The target here is the SseB protein N-terminal domain-containing protein from Kytococcus (the stretch used may be one domain of it).

Target sequence: MDLAMPAPNETDRLHAMTRNRGDQDTITALWKVGFALPRWWFLPAGPEGSVAPAAAEIEGVMMLLGFTSSERARHFAVEQGMIDPEQPADLLAKEPIEIVRGAGDFLTAGIKGVVMDVHISGWFAPFEGLGPMWRRATGTPLD

Starting binder, a 68-residue minibinder: KLYIFYFHLLDDEIEIYVRNGKGPFKEFKIPKSVKIKKMKAKRIGDDLYVIIETEDGERIILRRNLNQ

Structure prediction before any mutation:
């Protein structure tokens, strides 16, 4: 039995708009909605007692795997065979600003950017540009 | 199926854990001074390889036996 696809959300529509029109305002609108989400969701990975968000190589680039909802993160985990379809998912929830603030550490580890909903829309940004995008999209400081 | 990576930054090292599906994580370590440009995992037989291209054009190839 196929796993049902998660319902579409606003980031899907906005991402589709960026593919039709690649201008800065359209891209900023997507990231504004993305950054306004209360939580980004991540797959826990690592040995017992040490939990961090999982990454994967996407088209030759190591990318942090982020999800716009817990349902989307779970869907990906089942699709990848990380959990069974009936198994509850242990997920990490982080505020988007935590990811932006952590860009330097991710870059040090060799993770070059974040991709959101990789198995659905797959919109992304390099970590080097994430701070500038946060400022453009939200107008708030990163403290 | 993608290889899932987990990175743990220490003072002098980057610990890299890699798995596919429900398989166990395999641990690799590199010096923090290594500037990673690209990284991927590949299975050949019973061995898991992590292949790193550095910013200065070097290649680092790490290997773990999946049965250990």
């Amino acid at each position: 039995m196929d796993l049902a696809m998660p319902a579409p959300n606003e980031t899907d529509r906005l991402h589709a708009m960026t593919r039709n029109r690649g201008d800065q305002d359209t891209i900023t609108a997507l990231w504004k909605v993305g950054f306004a989400l209360p939580r980004w969701w991540f797959l826990p990975a690592g040995p017992e007692g040490s939990v961090a968000p999982a990454a994967a190589e996407i088209e030759g680039v190591m990318m942090l795997l982020g999800f716009t909802s817990s349902e989307r993160a779970r869907h990906f985990a089942v699709e990848q065979g990380m959990i069974d379809p009936e198994q509850p998912a242990d997920l990490l929830a982080k505020e988007p600003i935590e990811i932006v603030r952590g860009a330097g550490d991710f870059l040090t580890a060799g993770i070059k950017g974040v991709v959101m909903d990789v198995h659905i829309s797959g919109w992304f940004a390099p970590f080097e540009g994430l701070g500038p995008m946060w400022r453009r999209a939200t107008g708030t400081p990163l403290d | 199926k993608l290889y899932i990576f987990y990175f743990h930054l220490l003072d002098d090292e980057i610990e890299i854990y890699v798995r596919n599906g429900k398989g166990p994580f395999k641990e690799f370590k590199i010096p923090k001074s290594v500037k990673i440009k690209k990284m991927k995992a590949k299975r050949i037989g019973d061995d898991l390889y992590v292949i790193i291209e550095t910013e200065d054009g070097e290649r680092i190839i790490l290997r773990r036996n999946l049965n250990q």

Every structure and every binding outcome below is computed from modelled complexes of the two chains; nothing here has been measured.

The first step takes the starting design as the reference and makes Y3F/F7S. Tyr3 is in a loop near the binder's N-terminus and only grazes the target's Ala55, Ala56 and Glu57. Phe7, on the binder's first strand, packs against the target's Met62, Ala109 and Ile111. Variant Y3F/F7S is predicted to behave as a badly compromised binder, so the reference stays as it is. The model no longer settles on a trustworthy arrangement, which means there are no new contacts worth reading. A likely reason is that serine puts a small polar group where a large greasy one was, though the two mutations aren't separated here.

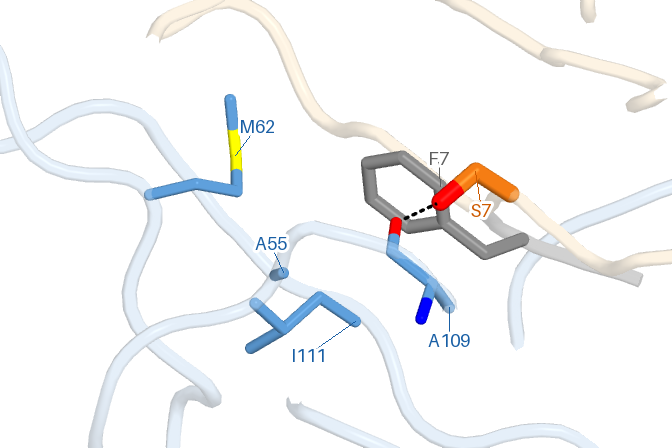
Close-up of the binder mutation F7S, with the old side chain in gray, the new one in orange and the target's Ala55, Met62, Ala109 and Ile111 in blue. Throughout, dashed lines are the polar contacts of just the one model drawn; the text counts only contacts that most of the models share.

The next step is H8D/Y17F. His8, on the first strand, just brushes the target's Ser50, while Tyr17, on the second strand, lies against the target's Pro47. The H8D/Y17F variant is predicted to bind the target far more avidly than the reference, so both mutations are carried forward. Phe17 keeps the contact with Pro47, and Asp8 has no lasting contact with the target. Losing the tyrosine hydroxyl may suit a greasy neighbour like proline, but the contacts don't explain a gain this large, and the pair can't be split into individual contributions.

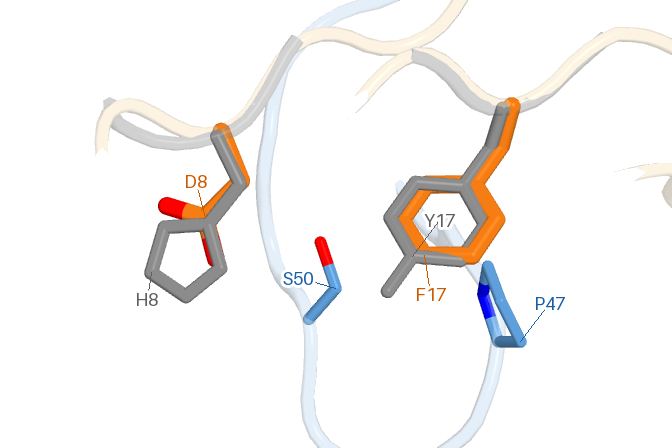
Close-up of the binder mutations Y17F and H8D near the target's Pro47 and Ser50.

Now F7Y/K38L, on the updated reference. Phe7 still sits against the target's Met62, Ala109 and Ile111. Lys38, on the fourth strand, lightly touches the target's Gly60. After F7Y/K38L, the binder is expected to show a plain loss in affinity relative to the reference, and the mutations are dropped. Tyr7 keeps Ala109 and Ile111 and reaches the target's Phe106, but gives up Met62. Leu38 touches Gly60 just as lightly as the lysine did. Elsewhere, Ile14 gains Thr108, Leu9 loses Ala109, Lys22 loses a backbone-to-backbone hydrogen bond with Gly81, and Glu55 loses its salt bridge with Lys112. The tyrosine hydroxyl probably sits poorly in a greasy patch, although K38L may share the blame.

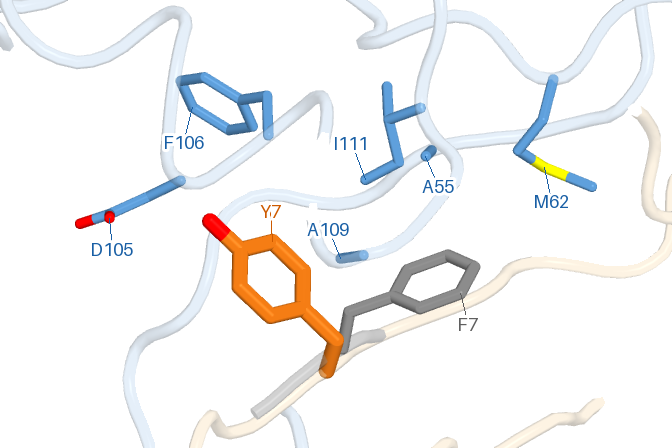
Close-up of the binder mutation F7Y with the target's Ala55, Met62, Asp105, Phe106, Ala109 and Ile111.

L9H/K38N comes next. Leu9 is on the first strand, packed against the target's Asp105, Thr108 and Ala109; Lys38 has the same light touch on Gly60 as before. Binding by the L9H/K38N variant is predicted to trail that of the reference by a wide margin, so neither mutation is kept. There is again no reliable arrangement to inspect. Histidine is more polar than leucine and a different shape, which plausibly costs the contact with the helix residues Thr108 and Ala109. With two mutations at once, that remains a guess.

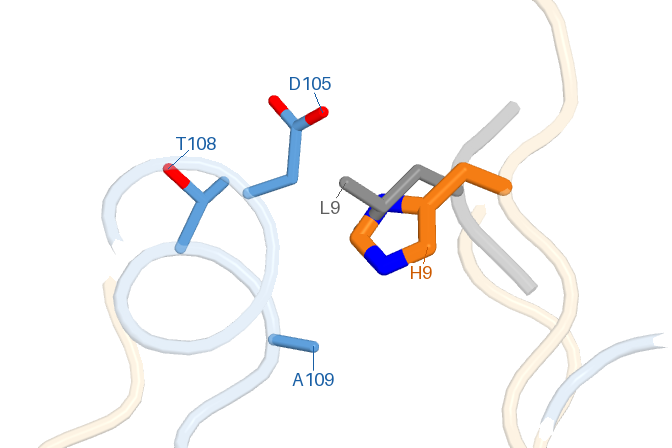
Close-up of the binder mutation L9H with the target's Asp105, Thr108 and Ala109.

F7A goes back to position 7, this time alone. The side chain being cut down is the phenylalanine packed on the target's Met62, Ala109 and Ile111. Predicted outcome for F7A: a large loss of affinity, and the reference keeps Phe7. Ala7 is left grazing Ala109, with Met62 and Ile111 out of reach. The simplest inference is size: alanine is greasy enough, but too small to fill the space. Because this is a single mutation, the loss can be pinned on position 7.

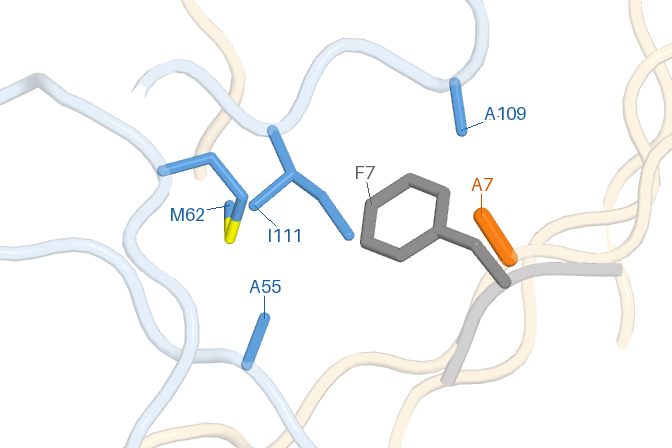
Close-up of the binder mutation F7A with the target's Ala55, Met62, Ala109 and Ile111.

E55A moves to a loop near the far end of the binder. Glu55 is negatively charged and forms a salt bridge with the target's Lys112. Variant E55A is predicted to behave as a compromised binder, by a plain rather than a large margin, and it is not kept. Ala55 has no lasting contact with the target. Tyr6 also shifts, picking up the target's Pro47 and Ser50 while leaving Pro53 and Ala54. The likely reason is the missing charge: Lys112 loses its partner, and alanine has nothing to offer in return.

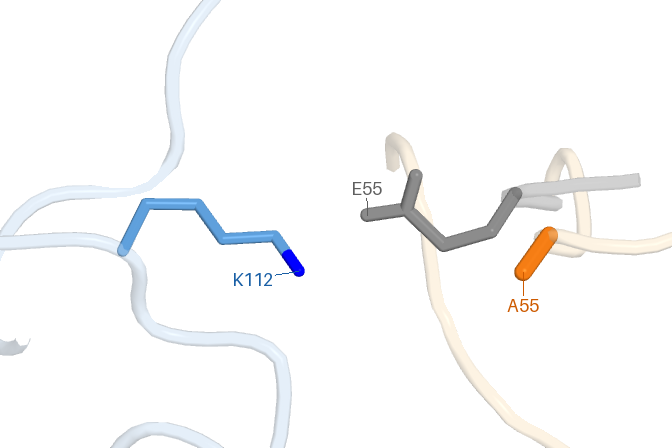
Close-up of the binder mutation E55A beside the target's Lys112.

L2F swaps one greasy side chain for a larger, aromatic one. Leu2, in the N-terminal loop, packs against the target's Ala56, Phe76 and Gln80, and its backbone hydrogen-bonds to Gln80. The L2F variant is predicted to bind the target about as well as the reference, so leucine stays. Phe2 makes the same three contacts and keeps the backbone hydrogen bond, which the side chain doesn't supply anyway. Met39 adds a backbone-to-backbone hydrogen bond with the target's Gly60. It looks as though this spot accepts either greasy side chain.

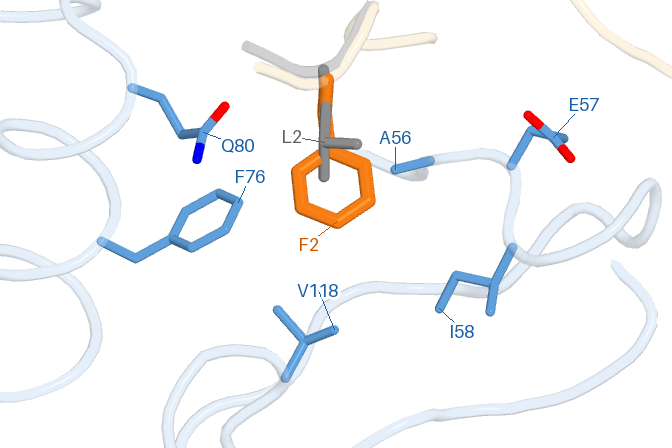
Close-up of the binder mutation L2F with the target's Ala56, Glu57, Ile58, Phe76, Gln80 and Val118.

F25P is a loop mutation. In the current reference, Phe25 only skims the target's Ala45 and Gly46. After F25P, the binder is expected to show a large loss in affinity relative to the reference, and the mutation is rejected. Pro25 has no lasting contact with the target, and Tyr6 loses Pro53. Proline is smaller than phenylalanine and has no aromatic ring, so losing that cover over the loop is a plausible cause. Still, the old contact was slight, and the drop looks big for it.

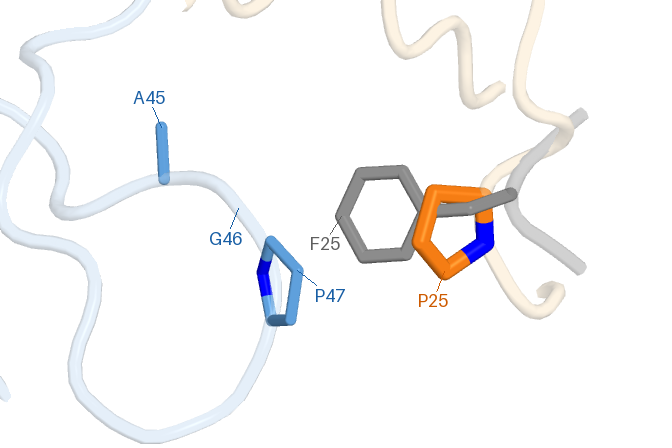
Close-up of the binder mutation F25P with the target's Ala45, Gly46 and Pro47.

L9I returns to position 9 with a very close relative. Leu9 packs against the target's Asp105, Thr108 and Ala109. Binding by the L9I variant is predicted to trail that of the reference by a plain margin, so leucine remains. Ile9 keeps Thr108 and Ala109 but loses Asp105, and Ile14 on the neighbouring strand loses Ala109. Leucine and isoleucine are about equally greasy, so the difference is more likely one of shape: isoleucine branches closer to the backbone and seems to fit less well.

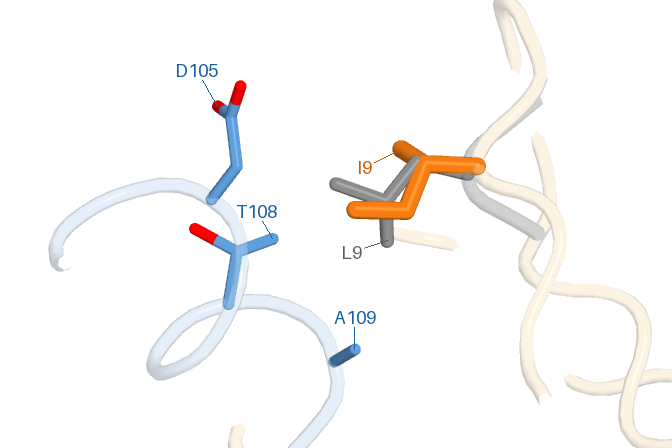
Close-up of the binder mutation L9I with the target's Asp105, Thr108 and Ala109.

F7I tests another side chain at position 7, where Phe7 covers the target's Met62, Ala109 and Ile111. Predicted outcome for F7I: a plain gain of affinity, and Ile7 becomes part of the reference, alongside Asp8 and Phe17. Ile7 keeps Ala109 and Ile111 but lets go of Met62. Asp8 now hydrogen-bonds to the target's Ser50, while Ile14 loses Ala109. Isoleucine is bulkier than alanine, more compact than phenylalanine and free of polar groups, and that combination probably suits this patch. It's also a useful reminder that a shorter contact list can go with a better prediction.

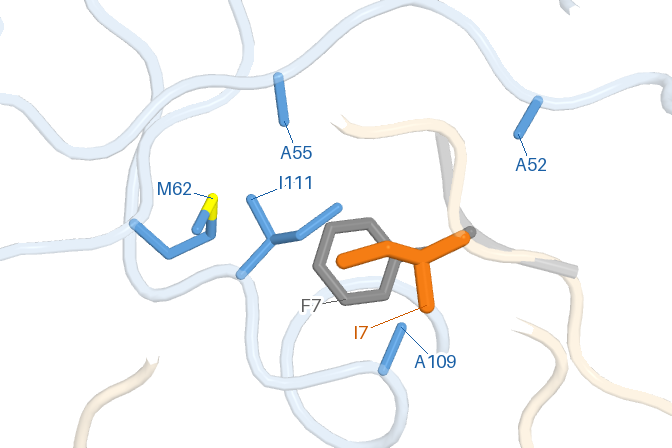
Close-up of the binder mutation F7I with the target's Ala52, Ala55, Met62, Ala109 and Ile111.

Y3F now appears by itself. Tyr3 sits at the edge, with a light touch on the target's Ala55 and Ala56. Variant Y3F is predicted to behave as a binder equivalent to the reference, and the tyrosine is retained. Phe3 touches the same two alanines just as lightly. The two side chains differ by one hydroxyl, and that hydroxyl doesn't seem to do anything the target notices.

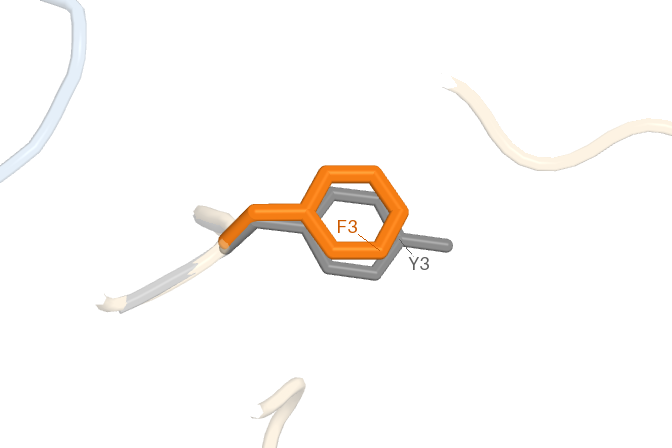
Close-up of the binder mutation Y3F, where no target residue is close enough to be drawn.

F25P gets a second look, now with Ile7 in the background. Phe25 is better engaged in this reference, packing against the target's Gly46 and Pro47. The F25P variant is predicted to bind the target about as well as the reference, so phenylalanine stays. Pro25 merely grazes Ala45. Tyr6 loses Gly46, Phe17 loses Pro47 and Lys22 loses Met82. In exchange, Ile4 gains Phe76, and Arg19 packs against Met82 and hydrogen-bonds to its backbone through its side chain. The new contacts may offset the lost ones. The same mutation was predicted to be very costly when position 7 was phenylalanine, so its effect depends on the rest of the binder.

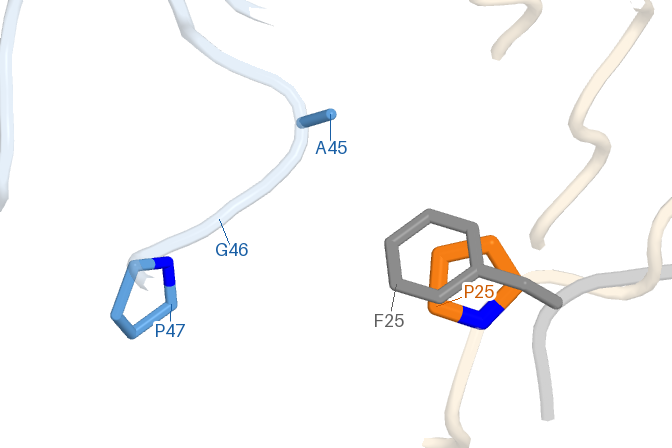
Close-up of the binder mutation F25P, made in the design with Ile7, with the target's Ala45, Gly46 and Pro47.

I7F/F25Y restores the original phenylalanine at position 7 and adds a hydroxyl at position 25. Ile7 packs against the target's Ala109 and Ile111, and Phe25 against Gly46 and Pro47. After I7F/F25Y, the binder is expected to show a large loss in affinity relative to the reference, and neither mutation is carried forward. On paper the new contacts look good: Phe7 regains Met62, and Tyr25 packs against Ala45 and Gly46, with its side chain hydrogen-bonding to Gly46's backbone. But Asp8 loses its hydrogen bond to Ser50, and Tyr6 trades Pro53 and Ala54 for Pro47. Phenylalanine is probably too bulky at position 7 compared with isoleucine; whether F25Y adds to the damage isn't isolated.

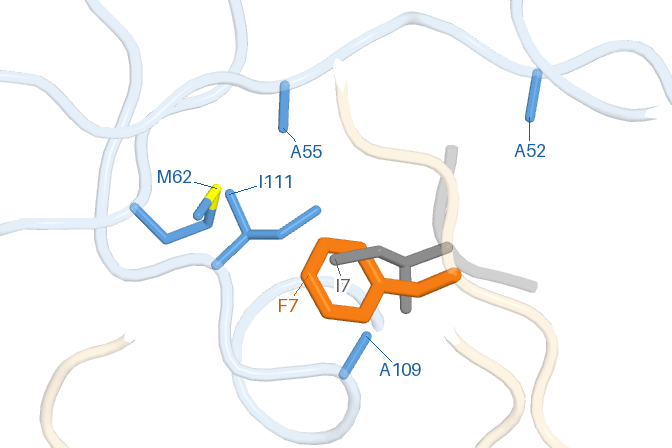
Close-up of the binder mutation I7F with the target's Ala52, Ala55, Met62, Ala109 and Ile111.

V34I adds a single carbon to a loop side chain. Val34 has no lasting contact with the target. Binding by the V34I variant is predicted to resemble that of the reference, so valine stays. Ile34 doesn't reach the target either. A small change between two greasy side chains, away from the interface, gives little reason for binding to shift.

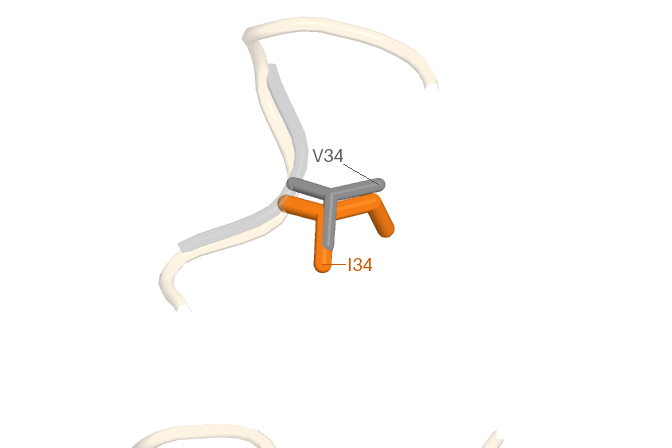
Close-up of the binder mutation V34I, where no target residue is close enough to be drawn.

I30V does the reverse on the third strand, trimming a carbon from Ile30, which also has no steady contact with the target. Predicted outcome for I30V: no change in affinity, and isoleucine is kept. Val30 stays clear of the target too, although Ile4 picks up a contact with the target's Phe76. The two side chains are so similar in size and greasiness that the binder probably absorbs the swap.

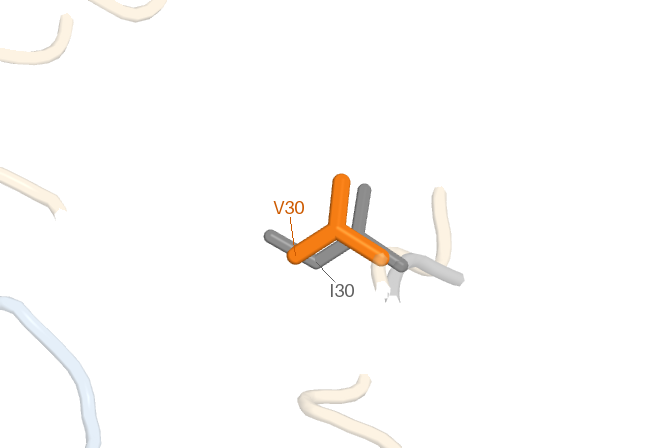
Close-up of the binder mutation I30V, where no target residue is close enough to be drawn.

Y3E is a bolder change at the edge position, replacing an aromatic side chain with a negatively charged one. Tyr3 still does no more than skim the target's Ala55 and Ala56. Variant Y3E is predicted to behave as a binder equivalent to the reference, and the tyrosine stays. Glu3 skims the same two alanines, and Phe25 gains the target's Ala45. With so little contact at position 3, even a new charge seems to matter little.

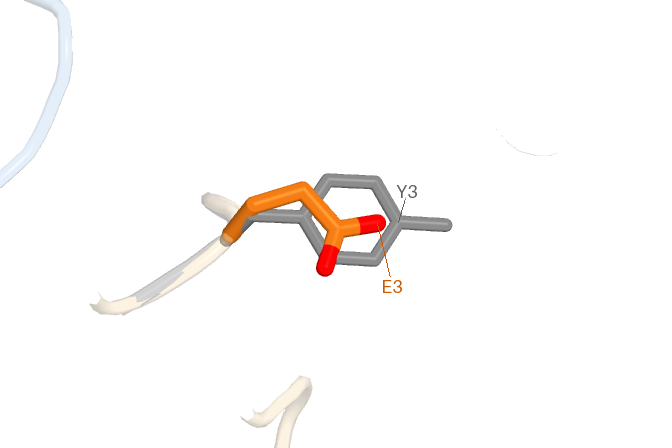
Close-up of the binder mutation Y3E, where no target residue is close enough to be drawn.

I60K puts a long, positively charged side chain on the sixth strand. Ile60 has no lasting contact with the target. The I60K variant is predicted to bind the target more avidly than the reference, by a plain margin, so Lys60 joins Ile7, Asp8 and Phe17 in the reference. Lys60 has no lasting contact with the target either, and no other contact changes, so the interface doesn't explain the gain. Any benefit may come through the binder itself, but that is only a guess.

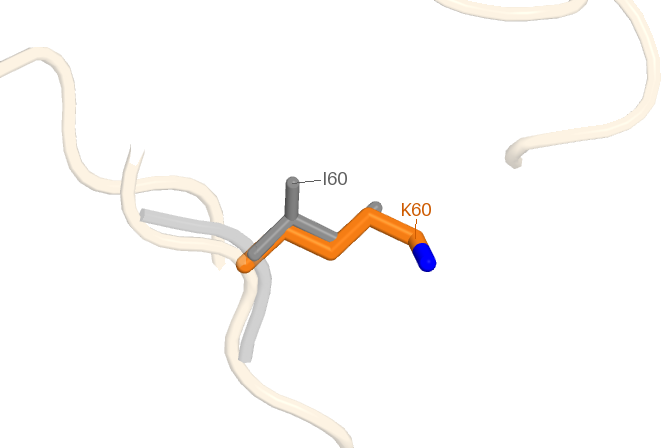
Close-up of the binder mutation I60K, where no target residue is close enough to be drawn.

K40A removes a positive charge from the fourth strand. Lys40 packs against the target's Glu57, a pairing of opposite charges that looks useful at first sight. After K40A, the binder is expected to show parity in affinity with the reference, and lysine is retained. Ala40 still rests against Glu57. No salt bridge was modelled between Lys40 and Glu57 in the first place, so the lysine's charge probably contributes little here.

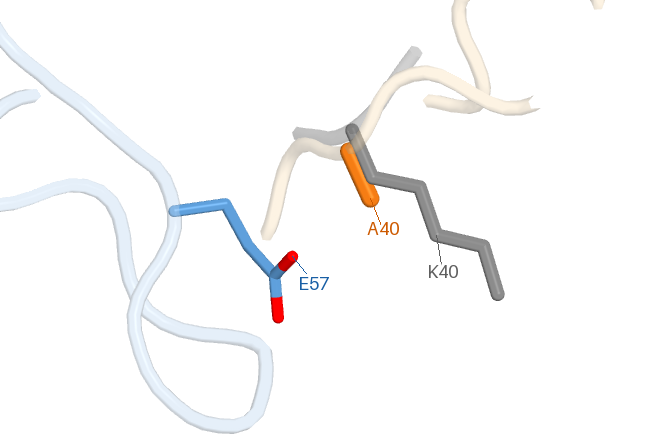
Close-up of the binder mutation K40A beside the target's Glu57.

R19I replaces a charged side chain on the second strand with a greasy one. Arg19 has no lasting contact with the target in the reference. Binding by the R19I variant is predicted to trail that of the reference by a wide margin, and arginine stays. The model finds no dependable arrangement for this variant, so there are no new contacts to compare. The old contacts don't explain the loss either. All that can be said is that a greasy side chain seems a poor substitute for a charged one here.

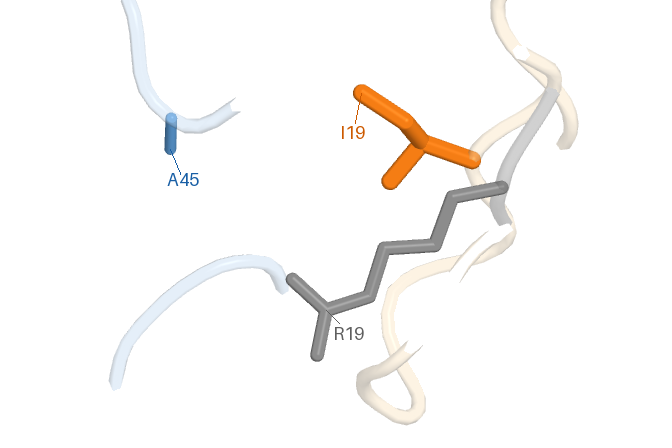
Close-up of the binder mutation R19I, with the variant laid onto the earlier design's pose and the target's Ala45 drawn.

That leaves the reference from the I60K step as the overall best, predicted to bind far better than the starting design. It carries F7I, H8D, Y17F and I60K.

Best binder sequence: KLYIFYIDLLDDEIEIFVRNGKGPFKEFKIPKSVKIKKMKAKRIGDDLYVIIETEDGERKILRRNLNQ

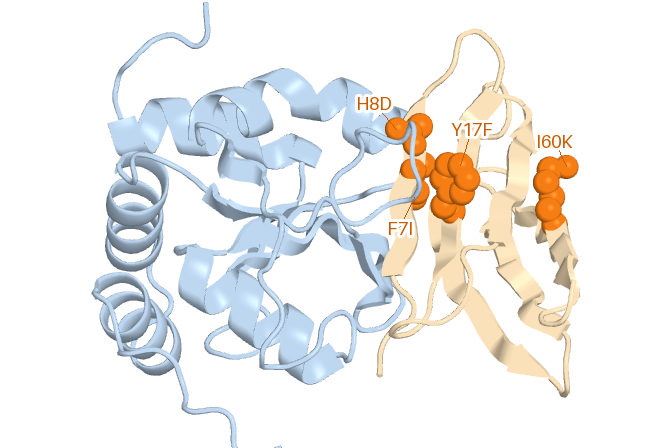
The whole final complex, with the target in pale blue, the binder in pale orange and the side chains that differ from the start as orange spheres.

So what does this target want from a binder? The predictions favor a greasy first strand with selective polar contacts around it. Position 7 matters most clearly. It faces the target's Ala109 and Ile111 and does best with isoleucine: alanine alone is predicted to be much worse, phenylalanine is plainly worse than isoleucine, and the variants with serine or tyrosine also lose, though each carried a second mutation. Position 9 favors leucine against Asp105, Thr108 and Ala109. Even isoleucine costs something there, and histidine did badly in a paired change. Position 2 needs a greasy side chain against Ala56, Phe76 and Gln80, and leucine and phenylalanine serve equally well.

Charge helps where it has a partner. Glu55 facing the target's Lys112 is worth keeping. Lys22 pairs with Asp84 in the same way, but was never tested. Asp8 can hydrogen-bond to Ser50, and Phe17 lies against Pro47; those two arrived together, so their shares of the gain are unknown. Lys40 near Glu57 appears dispensable.

Position 25, by the target's Ala45, Gly46 and Pro47, depends on context. Phenylalanine is the safe choice, since proline is predicted to be harmless beside Ile7 but very costly beside Phe7, and tyrosine was only tried together with I7F. Position 3 is relaxed, with tyrosine, phenylalanine and glutamate all predicted to be equivalent, and the small swaps at positions 30 and 34 make no difference.

The predictions advise against shrinking position 7 to alanine, changing the shape of Leu9, or removing Glu55's charge. They also advise against judging a mutation by its contacts alone: Arg19 and Lys60 have no lasting contact with the target, yet the predictions favor keeping both.